Side-chain preferences of an antibody Fv modelled against an InsH transposase domain

The binder covered a largely helical surface of the transposase InsH N-terminal domain-containing protein from Eubacteriales. Aromatic and aliphatic side chains formed a hydrophobic patch there, bordered by lysines, arginine and glutamines. All structures and outcomes described here were computed, and none was measured experimentally.

Target sequence: MYSIDNQLKIEDFIFPYGELNQNNRWVKLTKIIPWNKFEARYAQKFINNGRPLKPFRIVLGSLIIKQKLNYSDRDTVEAIAENPYLQYFIGLKEFQH

Starting antibody Fv: VH: EVQLVESGPSLVKPSQTLSLTCSVTGDSRLTIGSNWIRKFPGNKLEFMGYIEVEGYTGYKPSLKSRISITRDTSKNQYFLQLNSVTAEDTATYYCARSLLSLIVFEIFIAYWGQGTSVTVSS VL: DIQMTQTTSSLSASLGDGITISCRASQDIKNDLNWYQQKPDGTVKLLIYYASNLASGVPSRFSGSGSGTDYSLTISNLEQEDIATYFCQQDYKQPFTFGGGTKLEIK

Residues were numbered sequentially along each chain, without an antibody numbering scheme. Initially, the heavy-chain loops covered the hydrophobic patch, including target Phe38, Tyr42 and Phe46, while the light chain met target Arg41, Gln44 and Lys45. Each design was made from, and compared with, the best design so far.

1. The heavy-chain L100D, light-chain F96L form of the binder was predicted to grip the target far less tightly. Leu100, in CDR-H3, had rested against target Phe38 and Leu60, and Phe96, in CDR-L3, against target Lys45. The variant could not be placed reliably. Burying a carboxylate among hydrophobic residues was a plausible cause, although the substitutions were not separated.

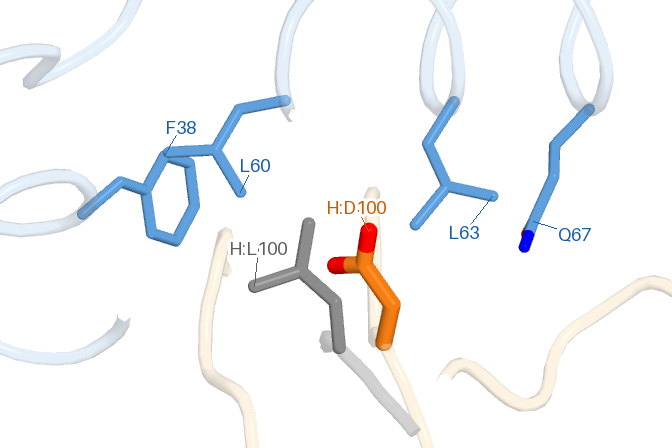
Heavy-chain L100D near target Phe38, Leu60, Leu63 and Gln67, with the old side chain gray, the new one orange and target residues blue. Here and below, any dashes link polar atoms that lie close in one sampled model; some don't hold up in repeat predictions, and the text doesn't count them.

2. The heavy-chain E54M variant, set against the starting design, was a stronger predicted binder. In CDR-H2, Glu54 had lain against target Lys54 and Val59 without forming a salt bridge. Methionine kept Val59 and reached target Tyr42, Pro55 and Phe56, suggesting that a flexible, nonpolar chain suited this hydrophobic site better. E54M was carried forward.

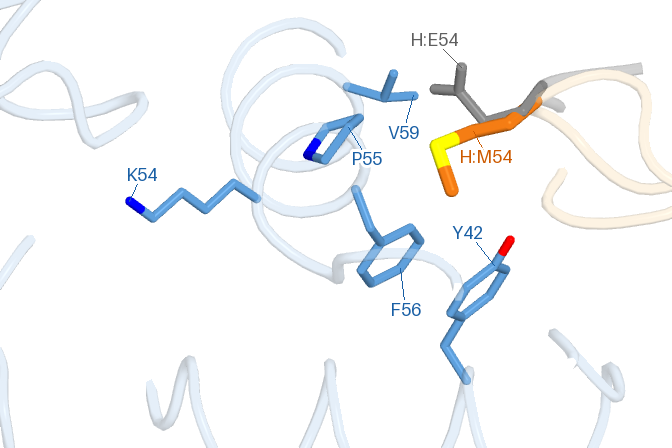
Heavy-chain E54M with target Tyr42, Lys54, Pro55, Phe56 and Val59.

3. In the light-chain F96D variant, the binder's predicted hold on the target was weaker. The phenylalanine ring had lain against target Lys45, whereas aspartate made no lasting target contact. The short acid apparently gave up that packing without gaining a salt bridge, despite the nearby positive charge.

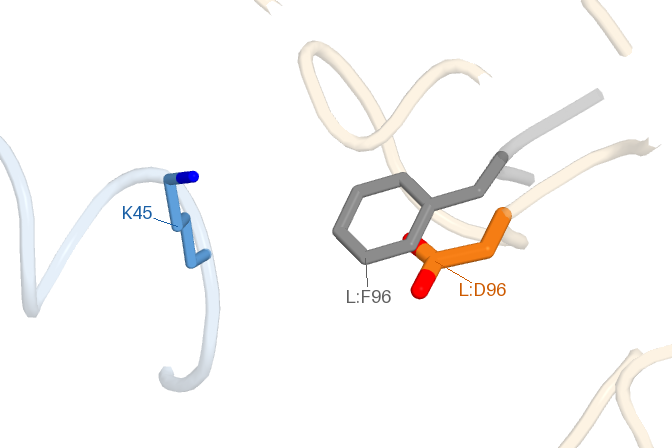
Light-chain F96D beside target Lys45.

4. According to the structural model, heavy-chain L100I with S101N left binding essentially unaffected. Within CDR-H3, Ile100 retained target Phe38 but lost Leu60, and Asn101, like the serine, only grazed Phe38. Preserved hydrophobicity at position 100 probably explained the tolerance. Neither substitution was retained here.

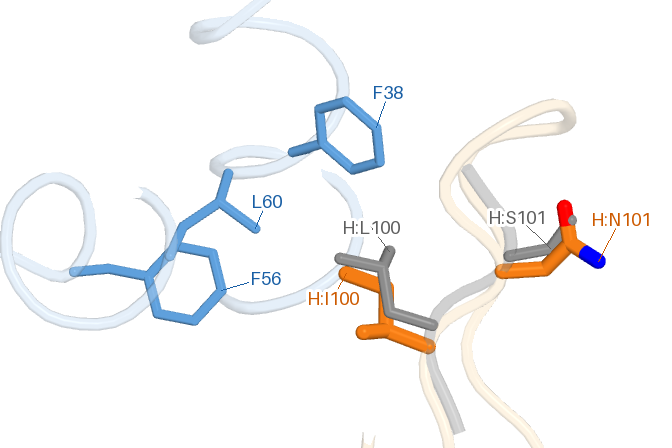
Heavy-chain L100I and S101N with target Phe38, Phe56 and Leu60.

5. The heavy-chain G33A, Y50L form was expected to grip the target about as tightly as the best design so far. Ala33, in CDR-H1, pressed against target Phe46, which glycine had scarcely reached. Leu50, in CDR-H2, also met Phe46 but lost the tyrosine's hydrogen bond to the backbone of target Ile47. Gain and loss may have cancelled, and the pair was set aside.

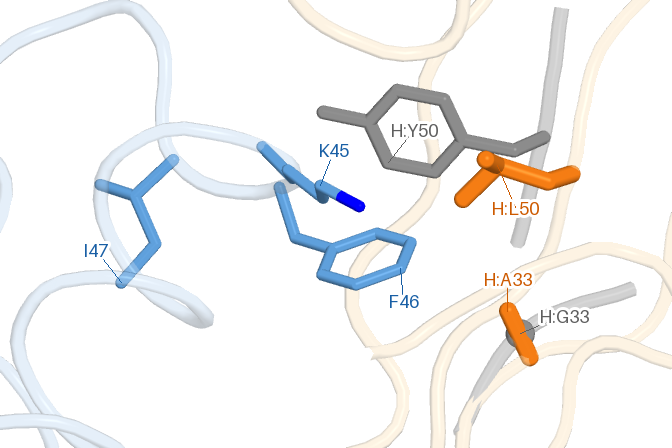
Heavy-chain G33A and Y50L with target Lys45, Phe46 and Ile47.

6. The variant combining heavy-chain L30N and light-chain D91L was a weaker predicted binder. Leu30, in CDR-H1, had covered target Leu63, Ile64 and Gln67, of which the polar asparagine kept only Gln67. In CDR-L3, Leu91 had a backbone hydrogen bond to target Lys45 in place of the aspartate's salt bridge. Either loss could have been responsible.

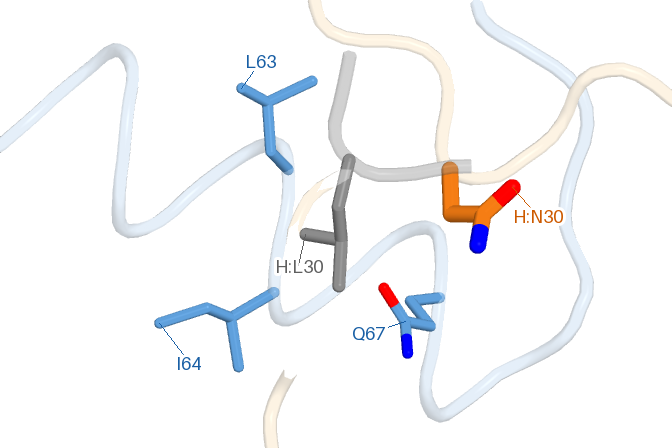
Heavy-chain L30N with target Leu63, Ile64 and Gln67.

7. With heavy-chain M54I and light-chain D32E, the modelled hold on the target was much weaker. Ile54 met target Leu53 and Val59 but lost Tyr42, Pro55 and Phe56. Glu32, in CDR-L1, kept the salt bridge to target Arg41 and also engaged Lys45. The contacts thus pointed toward the shorter, branched isoleucine, without establishing it as the cause.

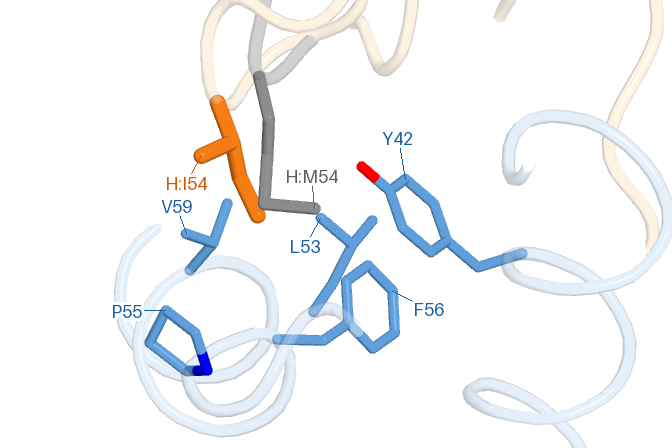
Heavy-chain M54I with target Tyr42, Leu53, Pro55, Phe56 and Val59.

8. In the model, heavy-chain I107P with light-chain D91N decreased binding. Proline, in CDR-H3, kept target Phe46 but lost the isoleucine's contact with Tyr42 and its backbone hydrogen bond to Lys45. Neutral Asn91 exchanged the salt bridge to target Lys45 for a backbone hydrogen bond. Both substitutions disturbed the same lysine, so their effects could not be distinguished.

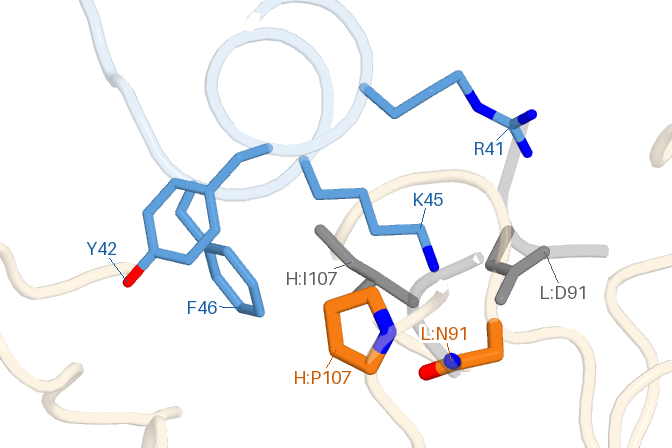
Heavy-chain I107P and light-chain D91N with target Arg41, Tyr42, Lys45 and Phe46.

9. The heavy-chain S101N, light-chain Y92V form was predicted to grip far less tightly. Tyr92, in CDR-L3, had lain against target Gln44 and made a backbone hydrogen bond to it. Valine merely brushed Gln44 and Lys45, Asn101 had no persistent target contact, and the binder shifted. Because S101N had been tolerated in design 4, loss of the large aromatic side chain was the likelier cause.

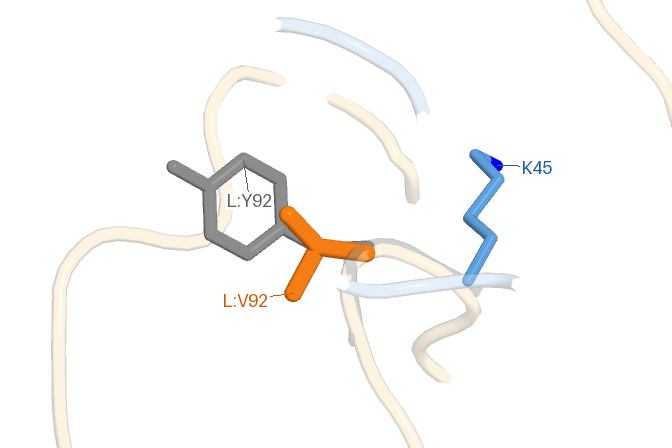
Light-chain Y92V near target Lys45, with the old binder laid onto the new pose.

10. The heavy-chain L100I, F105I variant, set against the best design so far, was a stronger predicted binder. Ile100 retained target Phe38 and Leu60. Ile105, also in CDR-H3, kept target Lys37 and Phe38 but lost Pro34, while heavy-chain Tyr56 gained contacts with target Asn48 and the Leu53 backbone. The local contacts did not explain the gain, though L100I had brought none in design 4, hinting at F105I or the combination. Both were carried forward.

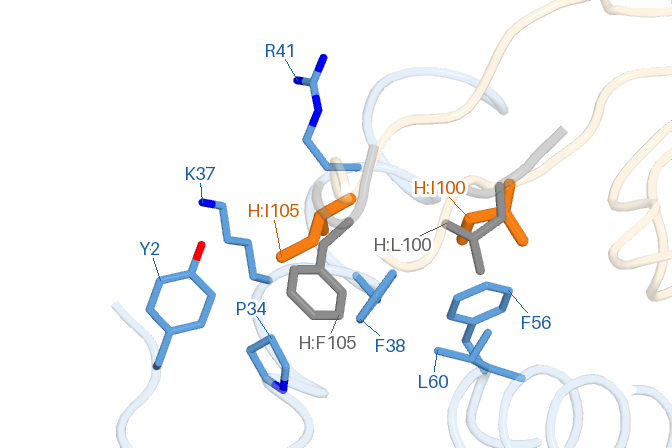
Heavy-chain L100I and F105I with target Pro34, Lys37, Phe38, Arg41, Phe56 and Leu60.

11. In the heavy-chain T31G, E106D variant, the computed hold was stronger. Position 31, in CDR-H1, only skimmed target Leu63 before and after. Asp106, in CDR-H3, preserved the glutamate's salt bridges to target Arg41 and Lys45. Elsewhere, heavy-chain Asp27 gained a salt bridge to target Lys66, and heavy-chain Ile105 a backbone hydrogen bond to Arg41. Smaller residues may have let the loops settle closer, but neither could be credited alone. Both were kept.

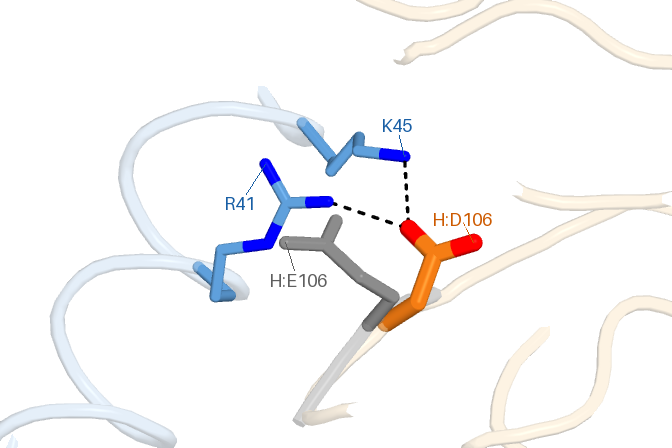
Heavy-chain E106D with target Arg41 and Lys45.

12. According to the structural model, heavy-chain I32L with E52D greatly decreased binding. Ile32, in CDR-H1, had sat against target Phe46 and Phe56. Glu52, in CDR-H2, had hydrogen-bonded to target Tyr42 and lain against it and Phe46. No dependable binding arrangement emerged, suggesting that this aromatic cluster was sensitive to side-chain shape or length even when chemistry was conserved.

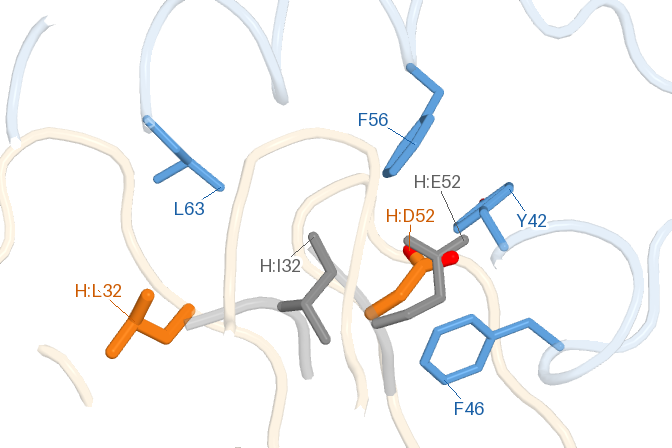
Heavy-chain I32L and E52D with target Tyr42, Phe46, Phe56 and Leu63, the variant laid onto the earlier design's pose.

13. The heavy-chain I105W, light-chain Y50D form was expected to grip less tightly. Tryptophan kept target Phe38 and reached Ile33 and Pro34, but lost Lys37 and the backbone hydrogen bond to Arg41. Asp50, in CDR-L2, remained as peripheral as the tyrosine, forming no salt bridge with target Arg41 or Lys45. The bulky ring may have displaced CDR-H3, although Y50D could also have contributed.

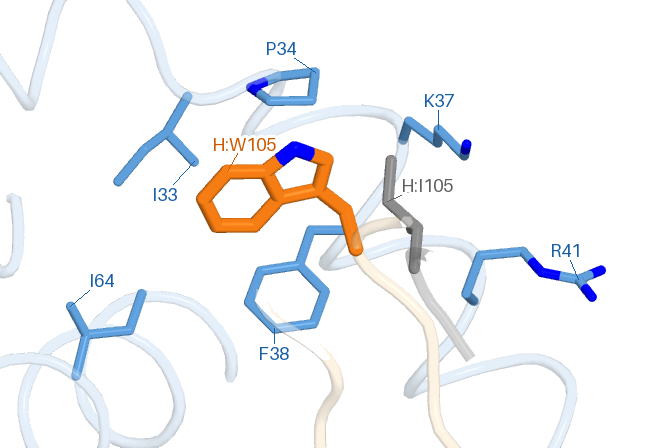
Heavy-chain I105W with target Ile33, Pro34, Lys37, Phe38, Arg41 and Ile64.

14. The light-chain A55Q variant was predicted to be a roughly equivalent binder. Neither residue at this CDR-L2 position made sustained contact with the target, which presumably explained the indifference. The substitution was not kept.

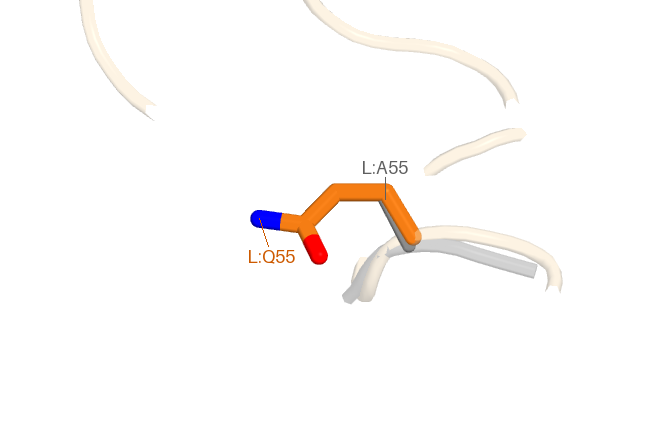
Light-chain A55Q, with no target residue close enough to be drawn.

15. With heavy-chain I32P and G58S, the predicted hold was far weaker. Pro32 met target Tyr42 and Leu63 instead of Phe46 and Phe56, and Ser58, in CDR-H2, lost the glycine's marginal contact with target Ile47. The binder moved, and CDR-H1 lost interactions with target Lys66, Gln67 and Asn70. Proline's constrained ring probably filled the isoleucine's site poorly, though it was not tested alone.

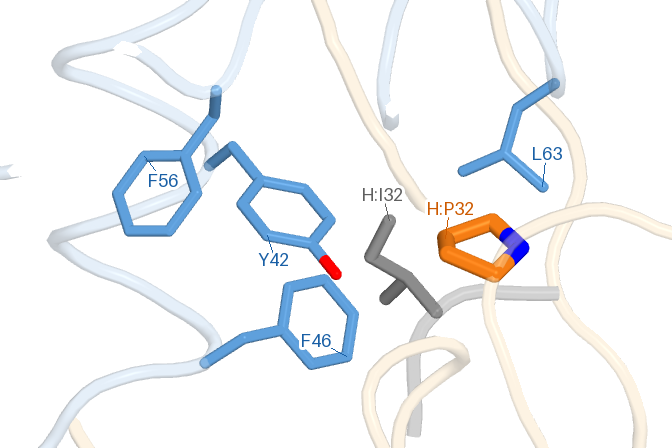
Heavy-chain I32P with target Tyr42, Phe46, Phe56 and Leu63.

16. In the model, heavy-chain I32L alone greatly decreased binding. Leucine kept target Phe46 but lost Phe56, the binder shifted, and heavy-chain Met54 lost target Tyr42 and Phe56. As the two residues are isomers, the branching of isoleucine appeared to matter. I32L could therefore account for design 12, leaving the effect of E52D unknown.

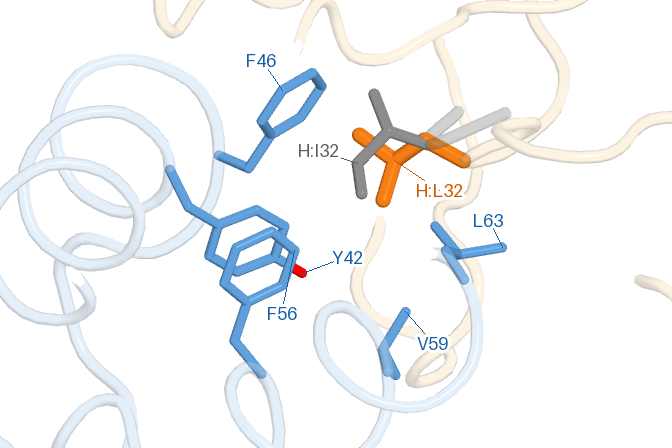
Heavy-chain I32L with target Tyr42, Phe46, Phe56, Val59 and Leu63.

Design 11 was the best overall, carrying heavy-chain T31G, E54M, L100I, F105I and E106D with an unchanged light chain. Its interface was modelled with confidence, and its predicted binding was far stronger than that of the starting design.

Final sequence: VH: EVQLVESGPSLVKPSQTLSLTCSVTGDSRLGIGSNWIRKFPGNKLEFMGYIEVMGYTGYKPSLKSRISITRDTSKNQYFLQLNSVTAEDTATYYCARSLISLIVIDIFIAYWGQGTSVTVSS VL: DIQMTQTTSSLSASLGDGITISCRASQDIKNDLNWYQQKPDGTVKLLIYYASNLASGVPSRFSGSGSGTDYSLTISNLEQEDIATYFCQQDYKQPFTFGGGTKLEIK

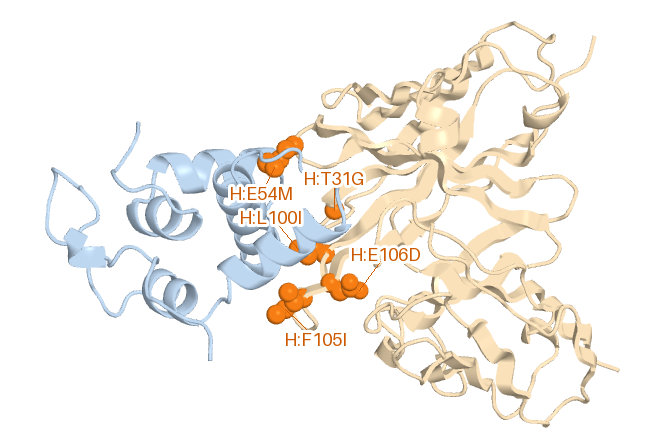
The whole final complex, with the target pale blue, the binder pale orange and side chains that differ from the start shown as orange spheres.

The predictions favored closely fitted hydrophobic side chains over the target's nonpolar patch. Single substitutions gave the clearest evidence: heavy-chain Ile32 against target Phe46 and Phe56, heavy-chain Met54 across target Tyr42, Pro55, Phe56 and Val59, and light-chain Phe96 against target Lys45. Paired substitutions suggested aliphatic residues at heavy-chain 30, 100, 105 and 107, facing target Leu63, Phe38 and Phe46, and tyrosine at light-chain 92 beside target Gln44. At the basic rim, the best design retained acids at heavy-chain 106 and light-chain 32 and 91, directed at target Arg41 or Lys45.

The predictions disfavored leucine at heavy-chain 32 and acids at heavy-chain 54 or light-chain 96. With less certainty, they also argued against aspartate at heavy-chain 100, isoleucine at heavy-chain 54, tryptophan at heavy-chain 105, proline at heavy-chain 32 or 107, and loss of the charge at light-chain 91.